Engineer: A glutamate flanked by other acidic residues stands out in one strand of this site. It belongs to a DUF2283 domain-containing protein from Faecalibaculum rodentium, and the binder is an antibody Fv.

The target sequence is: MLSIKNPKIDYDSTYDVLYVRLNDSTNVYGDEEPDNLVFFRDLDTDEFVGITIMDYLHMLKTGDSRLSSVPANIDLSAINKSLNLRA

The starting heavy and light chains are: VH: EVQLVESGGGLVQPGGSLRLSCAASGYTISDYTTNWVRQAPGKGLEWVGMIRPDYGKIRYNQKFKDRFTISVDKSKNTLYLQMNSLRAEDTAVYYCARTFRGAEYGPFDYWGQGTLVTVSS VL: DIQMTQSPSSLSASVGDRVTITCRASKTIIFFLAWYQQKPGKAPKLLIYSASNLESGVPSRFSGSGSGTDFTLTISSLQPEDFATYYCQQYLLRPFTFGQGTKVEIK

Folding the sequences together gives this model.
């Protein structure tokens, strides 16, 4: 598990998309599985480096089970508090 | 050598149907995401949709979802774009393009030469 | 859908000139931006991905910069083979969308 000191978090309220980047690498690729969760990995190491979650607030409010696929090193509760997002 | 070759373009009347082919060589098409992209004469590029055959995933630009169907024949290393209910505004060169490193989200590193579809009213 | 707007629509330049093309996204695309070159009658060719990463085999006179909503493609010293139309493309969110293109012509 990577030590994550300063993740970059951005929430687009217009499109309801949460972006989480765990490092500054731009050498990345993305795959969407399950639908609405795009997992980004480093092209050289295949290390998980970030996630995009589409319909995030909607999924949060409905208890969508896809949120259980989010890796444990991403603390959604802390993210929700910092962004003032409520289920 | 990685190559993509589109075929099946031609002249068709409005309301007609046409099936385009995208034949891949130099790699196994099932291992990569492939996109259909079109370009009307003298215009820019428009993403039509994509297929990732190894996961059975097909995604469409919603603009085309009701009329266009993407499919694959793995035994022929070939993808298809079935276009139905064609309109004059569907006149374009149609390209297939492979996503970088087999990803779903990435730039398109290999393109075919394109095949022209003309819908004449 | 994320709209991609390029500027200028066309430009005239001489061999050796520095050429700058801009691309603006209607919302942040972070760095998920590619640049393509297209010559008449040919398919697009990938130049730049992730806003600033040069694709293998692309001459070093091409460079990309920017993040968020504003991106730039620069050709440091224009060559005869660089007269073409250039497209930006976002790949952050489906549907993936392209700019309308910038045509670079011989002055």
């Amino acid at each position: 598990m990577l030590s994550i000191k300063n993740p970059k978090i951005d929430y687009d309220s217009t499109y309801d998309v949460l972006y989480v980047r765990l490092n500054d690498s731009t050498n990345v690729y993305g795959d969407e599985e399950p639908d609405n969760l795009v997992f980004f990995r480093d092209l050289d190491t295949d290390e998980f480096v970030g996630i995009t979650i589409m319909d995030y607030l909607h999924m949060l409010k409905t208890g969508d089970s896809r949120l259980s696929s989010v890796p444990a090193n991403i603390d959604l509760s802390a993210i929700n508090k910092s962004l003032n997002l409520r289920a | 050598e990685v190559q993509l070759v589109e075929s099946g373009g031609g002249l068709v009347q409005p309301g007609g149907s046409l099936r385009l082919s995208c034949a891949a060589s130099g790699y196994t098409i099932s291992d990569y995401t492939t996109n259909w992209v079109r370009q009307a004469p003298g215009k820019g590029l428009e993403w039509v949709g994509m297929i990732r055959p190894d996961y059975g995933k097909i995604r469409y630009n919603q603009k085309f979802k009701d009329r266009f169907t993407i499919s694959v024949d793995k035994s022929k290393n070939t993808l298809y774009l079935q276009m139905n209910s064609l309109r004059a505004e569907d006149t374009a060169v149609y390209y297939c393009a492979r996503t970088f490193r087999g990803a779903e989200y990435g730039p398109f590193d290999y393109w075919g030469q394109g095949t022209l579809v003309t819908v004449s009213s | 859908d994320i709209q991609m707007t390029q500027s200028p629509s066309s430009l005239s330049a001489s061999v050796g000139d520095r050429v700058t093309i801009t691309c603006r996204a209607s919302k942040t695309i972070i760095f998920f931006l590619a640049w393509y070159q297209q010559k008449p009658g040919k398919a697009p060719k990938l130049l730049i991905y992730s806003a600033s990463n040069l694709e293998s085999g692309v001459p070093s006179r091409f460079s990309g910069s920017g993040s968020g909503t504003d991106f730039t493609l620069t050709i440091s010293s224009l060559q005869p083979e660089d007269f073409a139309t250039y497209y930006c493309q976002q790949y952050l969110l489906r549907p993936f969308t392209f700019g309308q293109g910038t045509k670079v012509e011989i002055k």

How do they meet?

Analyst: The structures are predicted, and every effect comes from comparing modelled interfaces, so nothing here is measured. Numbering runs sequentially along each chain.

That glutamate is target Glu32. Basic residues in heavy CDR-H2 and light CDR-L3 face it and its acidic neighbours, while heavy CDR-H3 pairs with the backbone at target Gly30. The light chain also covers the target's strands around Tyr19 and Val28, and the loop holding Thr26. Each step is compared with the parent sequence, the best design up to that point.

Engineer: What does light Asn53 to His do in CDR-L2?

Analyst: It ranks about the same, so the parent sequence stays. Asn hydrogen-bonds to target Thr26, whereas His rests against Thr26 and Asn27. The position seems able to trade a polar bond for surface contact.

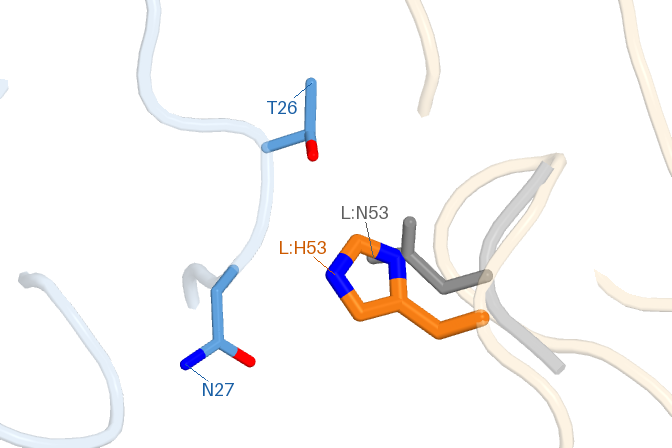
Light Asn53 to His beside target Thr26 and Asn27, with the old side chain gray, the new one orange and target residues blue. Dashes in these pictures mark polar contacts in a single prediction; the text goes by what most predictions agree on, which may be fewer bonds.

Engineer: And heavy Glu104 to Asp, in CDR-H3?

Analyst: The modelled interface holds level, and Glu stays. Either acid uses its backbone to bond with target Gly30 and Asp31, reaches the backbone of Glu32, and sits near Asp31's like charge. Heavy Lys57 loses its salt bridge to target Glu33 and heavy Arg59 its bridge to Glu32, with no evident net cost.

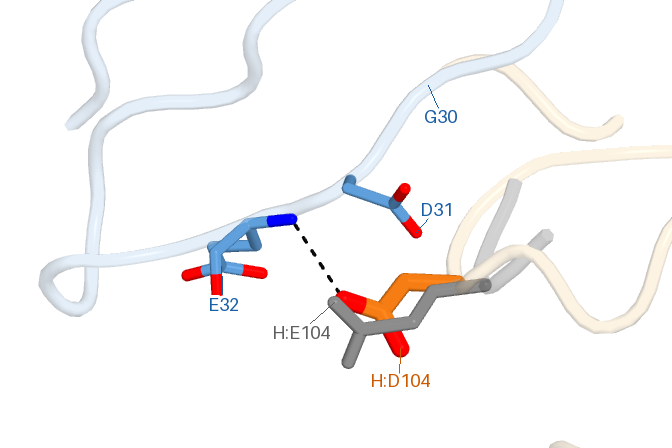
Heavy Glu104 to Asp with target Gly30, Asp31 and Glu32.

Engineer: What about heavy Lys57 to Asn, heavy Ala103 to Leu and light Ser50 to Thr together?

Analyst: That combination ranks worse and is dropped. In CDR-H2, Lys57 pairs with target Glu33 and Asp35 and bonds to the Glu32 backbone; neutral Asn keeps only a hydrogen bond to Glu33. Leu103 still touches target Tyr29, and Thr50 retains Ser's contacts with target Thr26, though light Asn53 loses its bond there. The missing charge could matter, but this step cannot separate the swaps.

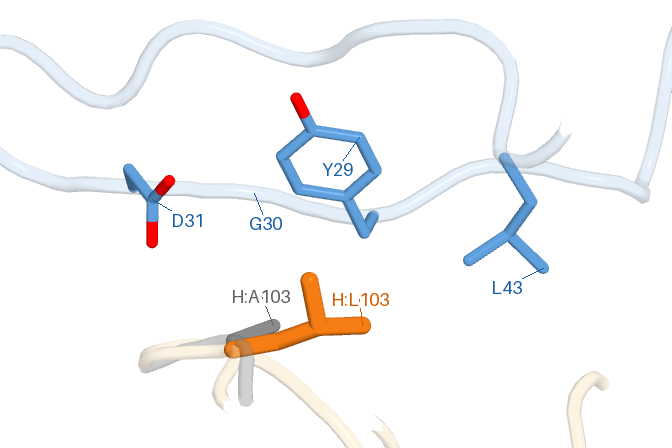
Heavy Ala103 to Leu among target Tyr29, Gly30, Asp31 and Leu43.

Engineer: How does light Ser50 to Tyr fare in CDR-L2?

Analyst: It is predicted to diminish binding, so Ser remains. Tyr lies against target Thr26 and Val28 but gives up Ser's hydrogen bond to the Thr26 backbone. Light Phe31 also loses Val28, and light Asn53 its bond to Thr26, suggesting that the ring crowds its neighbours.

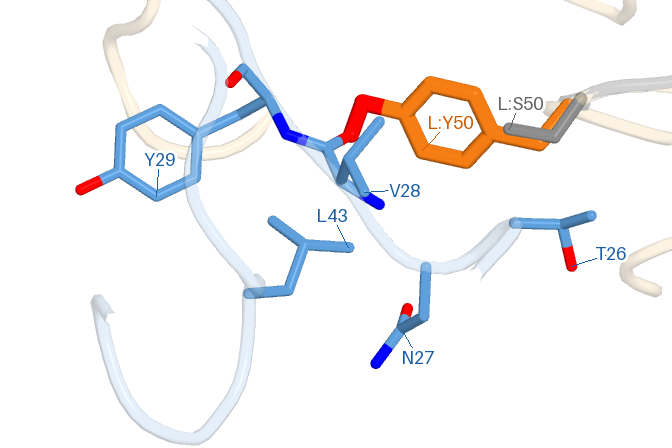
Light Ser50 to Tyr near target Thr26, Asn27, Val28, Tyr29 and Leu43.

Engineer: What happens with heavy Tyr55 to Lys in CDR-H2?

Analyst: The ranking hardly moves, and the swap is not kept. Tyr has no consistent contact with the target, and Lys only grazes target Asp31. A positive charge near an acidic patch apparently adds little without a proper pairing.

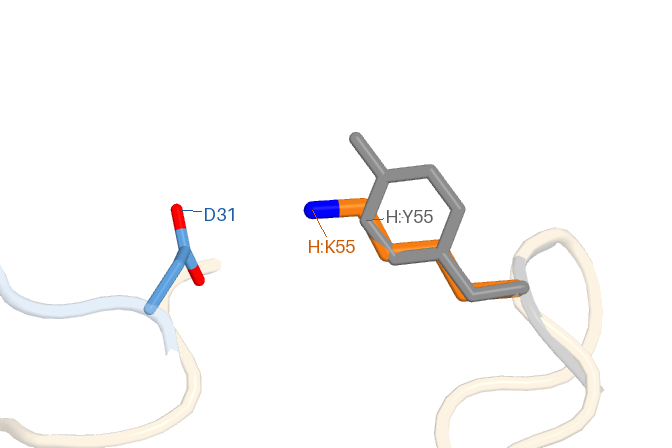
Heavy Tyr55 to Lys near target Asp31.

Engineer: And light Arg94 to Leu, in CDR-L3?

Analyst: The modelled interface deteriorates, so Arg stays. Arg forms a salt bridge with target Glu32, while Leu finds no lasting partner. Losing that charge pair is the likely cost.

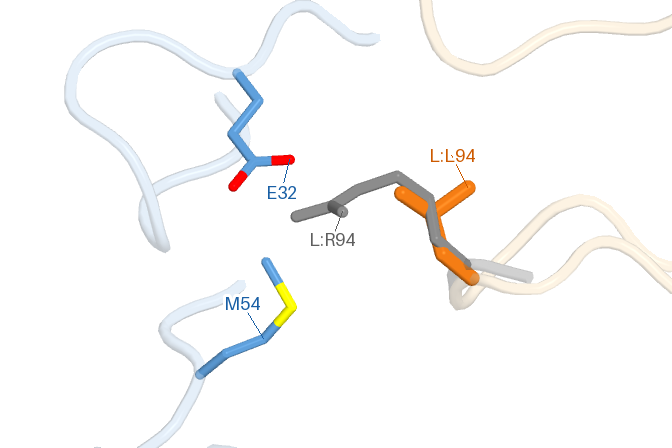
Light Arg94 to Leu with target Glu32 and Met54.

Engineer: Suppose heavy Glu104 to Met comes with light Phe31 to Leu and light Arg94 to Lys?

Analyst: The design ranks far worse and is set aside. Met104 keeps the backbone's bonds to target Gly30 and Asp31, but merely touches Glu32, where Glu bonds to the backbone. In CDR-L1, Phe31 spans target Arg21, Thr26 and Val28; Leu reaches only Thr26. Lys94 preserves the salt bridge to Glu32. The lost hydrogen bond and the lost aromatic surface are both plausible causes, though neither is isolated.

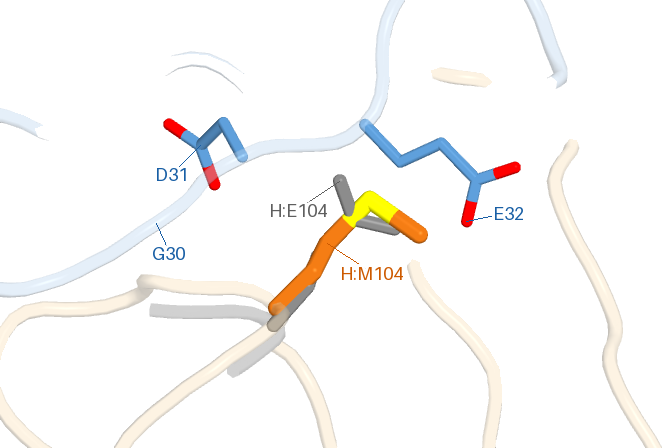
Heavy Glu104 to Met with target Gly30, Asp31 and Glu32.

Engineer: Within the light chain, what about Phe31 to Gln, Ser50 to Gln and Asn53 to Phe?

Analyst: Together they are predicted to diminish binding, and the parent sequence stands. Gln31 touches target Thr26 but lacks the ring's contacts with Arg21 and Val28. Gln50 bonds to the target backbone at Val28 instead of Thr26, and Phe53 trades a hydrogen bond for contact with Thr26 and Asn27. Light Ile30 also leaves target Tyr19, while light Asp1 gains a bond to target Tyr15. Reduced coverage of the strands may contribute, but no single swap can be blamed.

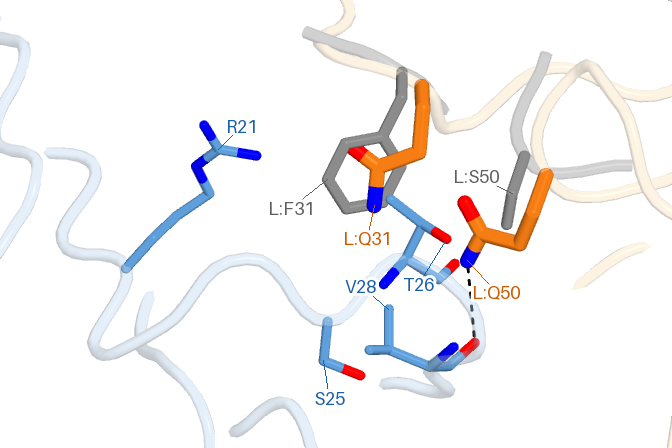
Light Phe31 to Gln and Ser50 to Gln with target Arg21, Ser25, Thr26 and Val28.

Engineer: What does heavy Ala103 to Leu do on its own?

Analyst: The modelled interface deteriorates sharply, so Ala remains. Both side chains touch target Tyr29, but with Leu, heavy Glu104 loses its backbone bond to target Asp31 and light Asn53 its bond to Thr26. The extra bulk probably disturbs how CDR-H3 sits against the strand. The earlier combination containing this swap suffers less, for reasons the contacts leave unclear.

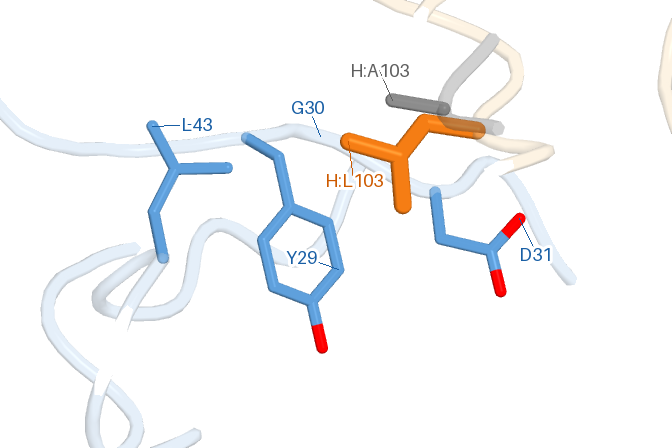
Heavy Ala103 to Leu beside target Tyr29, Gly30, Asp31 and Leu43.

Engineer: How about heavy Arg52 to Tyr, heavy Tyr105 to Phe and light Leu93 to Ile?

Analyst: This set ranks worse and goes no further. In CDR-H2, Tyr52 cannot replace Arg's salt bridge to target Asp31. In CDR-H3, Phe105 retains contact with target Gly30 and Val38 but has no hydroxyl to bond with Glu32. In CDR-L3, Ile93 meets target Val17 and Met54 just as Leu does. Heavy Lys57 also loses target Glu33. A thinner polar network around the acidic strand is a reasonable explanation for the set as a whole.

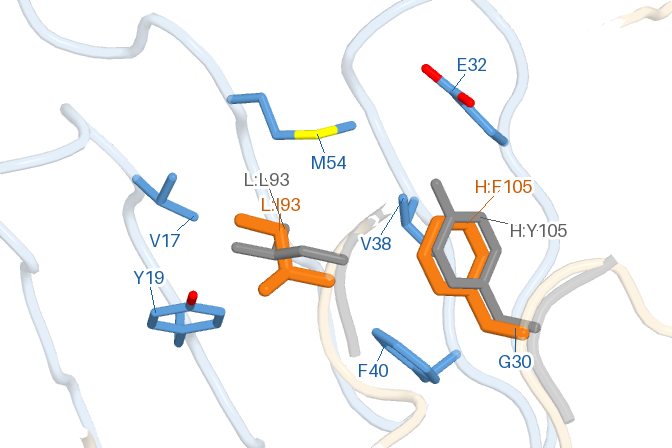
Heavy Tyr105 to Phe and light Leu93 to Ile with target Val17, Tyr19, Gly30, Glu32, Val38, Phe40 and Met54.

Engineer: What comes of light Ile30 to Trp in CDR-L1?

Analyst: Predicted binding is essentially unchanged, and Ile stays. Trp keeps Ile's contacts with target Tyr19 and Arg21 and extends to Lys8. Meanwhile, heavy Arg52 loses target Asp31 and light Asn53 loses Thr26. There appears to be room for a large ring, but no net reward.

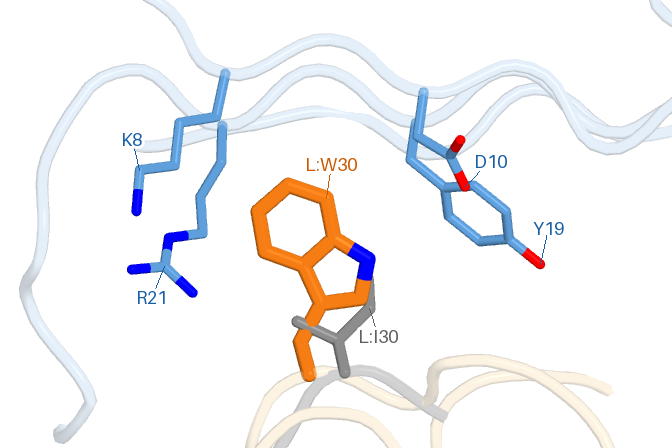
Light Ile30 to Trp with target Lys8, Asp10, Tyr19 and Arg21.

Engineer: And heavy Lys57 to Arg with heavy Arg59 to Asn and light Ile30 to Leu?

Analyst: The modelled interface deteriorates, leaving the parent sequence in place. Arg57 reproduces Lys's contacts. In the same loop, Asn59 gives up Arg's salt bridges to target Glu32 and Asp35 and its bond to the Glu32 backbone. Leu30 only brushes target Tyr19 and Arg21, and heavy Arg52 loses Asp31. Weaker charge pairing and a looser light-chain fit could each play a part.

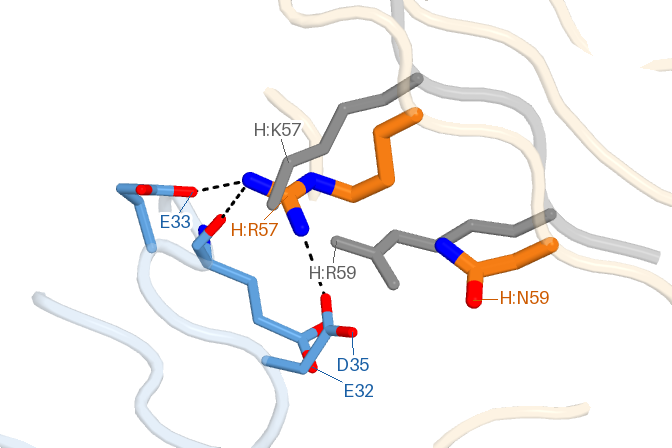
Heavy Lys57 to Arg and Arg59 to Asn with target Glu32, Glu33 and Asp35.

Engineer: What about light Ser50 to Arg?

Analyst: It is predicted to diminish binding greatly, so Ser stays. Arg keeps the bond to the target Thr26 backbone and even adds one to Asn27. However, light Ile30 loses target Tyr19, light Phe31 loses Arg21, and light Asn53 loses Thr26. As with Tyr here, a large side chain seems to unsettle the surrounding contacts.

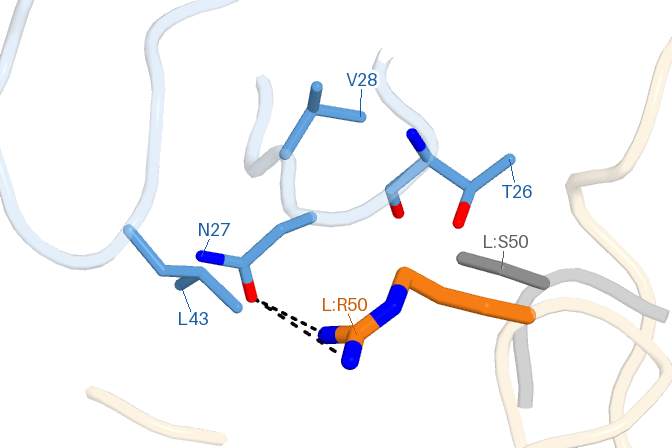
Light Ser50 to Arg near target Thr26, Asn27, Val28 and Leu43.

Engineer: How does light Ile30 to His fare?

Analyst: It ranks better and becomes the parent sequence. His keeps contact with target Tyr19 and touches Asp10 instead of Arg21. Light Phe32 gains Tyr19 as light Leu92 leaves it, and light Asp1 bonds to target Tyr15, though light Asn53 loses its Thr26 bond. A compact polar ring may suit the spot between an acid and a tyrosine better than Ile or Trp does.

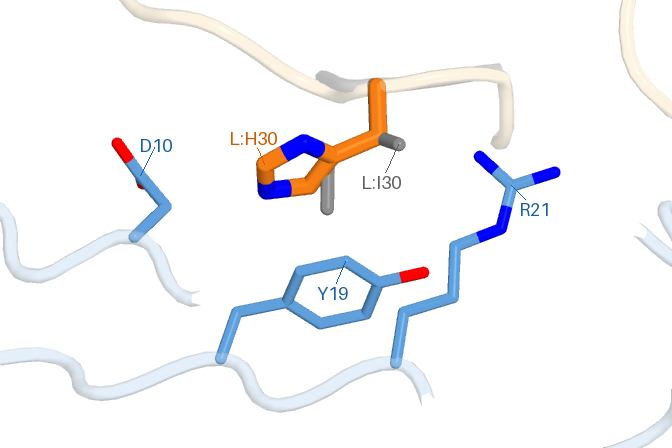
Light Ile30 to His with target Asp10, Tyr19 and Arg21.

Engineer: On that background, what do heavy Phe100 to Met, heavy Glu104 to Asp and light Leu92 to Asp do?

Analyst: The modelled interface improves, and all of these swaps enter the parent sequence. In CDR-L3, Leu92 only skims target Thr52, whereas Asp sits against target Tyr19 and hydrogen-bonds to it. In CDR-H3, Met100 takes over Phe's contact with target Leu43, and Asp104 preserves Glu's hydrogen bonds.

Light Lys27 also gains a bond to target Tyr19, light His30 bonds to Asp10, and heavy Arg101 reaches Tyr29, although heavy Arg59 lets go of Glu32. The polar network around Tyr19 is an attractive explanation, since Asp104 alone is neutral on the starting background, but the credit belongs to the combination.

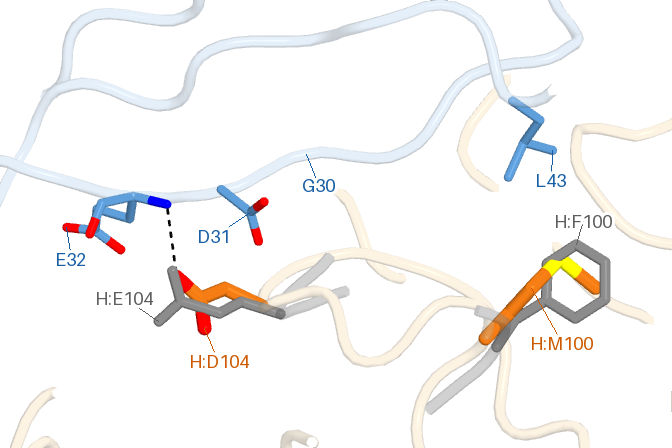
Heavy Glu104 to Asp and Phe100 to Met with target Gly30, Asp31, Glu32 and Leu43.

Engineer: What happens with light Arg94 to Glu?

Analyst: That ranks worse, and Arg is retained. The salt bridge to target Glu32 becomes a close approach of like charges. Heavy Arg59 regains its bridge to Glu32, evidently without making up the loss. Together with the Leu result, this suggests a preference for positive charge here.

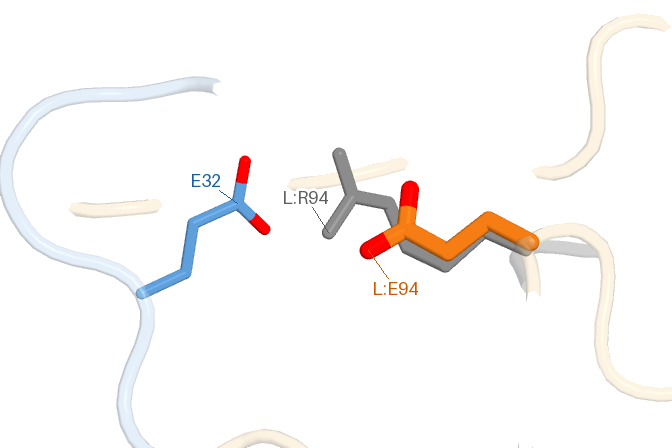
Light Arg94 to Glu beside target Glu32.

Engineer: And light Tyr49 to Met, in the framework?

Analyst: The modelled interface neither improves nor deteriorates appreciably, so Tyr stays. Both side chains lie against target Leu43, which suggests that nonpolar contact is enough there.

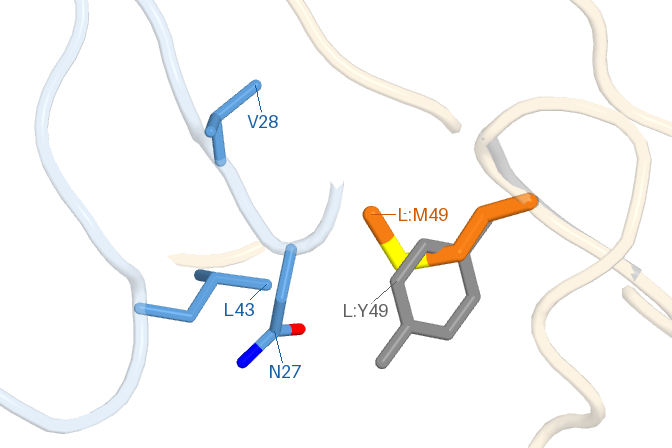
Light Tyr49 to Met near target Asn27, Val28 and Leu43.

Engineer: Which design comes out best overall?

Analyst: The one carrying light Ile30 to His, light Leu92 to Asp, heavy Phe100 to Met and heavy Glu104 to Asp. It ranks far better than the start, and its interface is predicted with confidence.

Its sequences are: VH: EVQLVESGGGLVQPGGSLRLSCAASGYTISDYTTNWVRQAPGKGLEWVGMIRPDYGKIRYNQKFKDRFTISVDKSKNTLYLQMNSLRAEDTAVYYCARTMRGADYGPFDYWGQGTLVTVSS VL: DIQMTQSPSSLSASVGDRVTITCRASKTIHFFLAWYQQKPGKAPKLLIYSASNLESGVPSRFSGSGSGTDFTLTISSLQPEDFATYYCQQYDLRPFTFGQGTKVEIK

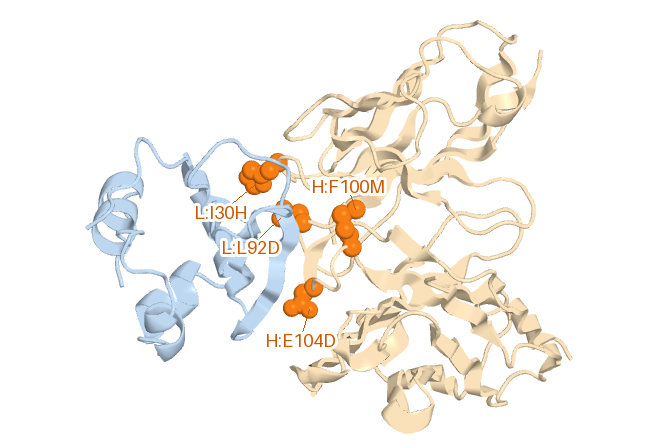
The whole final complex, with the target pale blue, the binder pale orange and side chains that differ from the start as orange spheres.

Engineer: So what does this target want from a binder?

Analyst: The predictions favor positive charge facing its acidic stretch, most clearly light Arg94 against target Glu32. Heavy Arg52, Lys57 and Arg59 support that region, though they change only in combinations. Heavy CDR-H3 pairs with the backbone at target Gly30, using a small Ala103, either acid at 104, and Tyr105, whose hydroxyl reaches Glu32.

Around target Asp10 and Tyr19, they favor polar partners: light His30 and, less certainly, light Asp92, alongside light Lys27, which also pairs with target Asp12. Nonpolar contact comes from light Phe31 over target Val28, light Leu93 against Val17 and Met54, and heavy Met100 and light Tyr49 against Leu43. Light Ser50 is best kept small beside target Thr26.

They disfavor bulk at heavy 103 or light 50, a nonpolar or acidic residue at light 94, and combinations that strip the ring from light 31 or positive charge from heavy CDR-H2.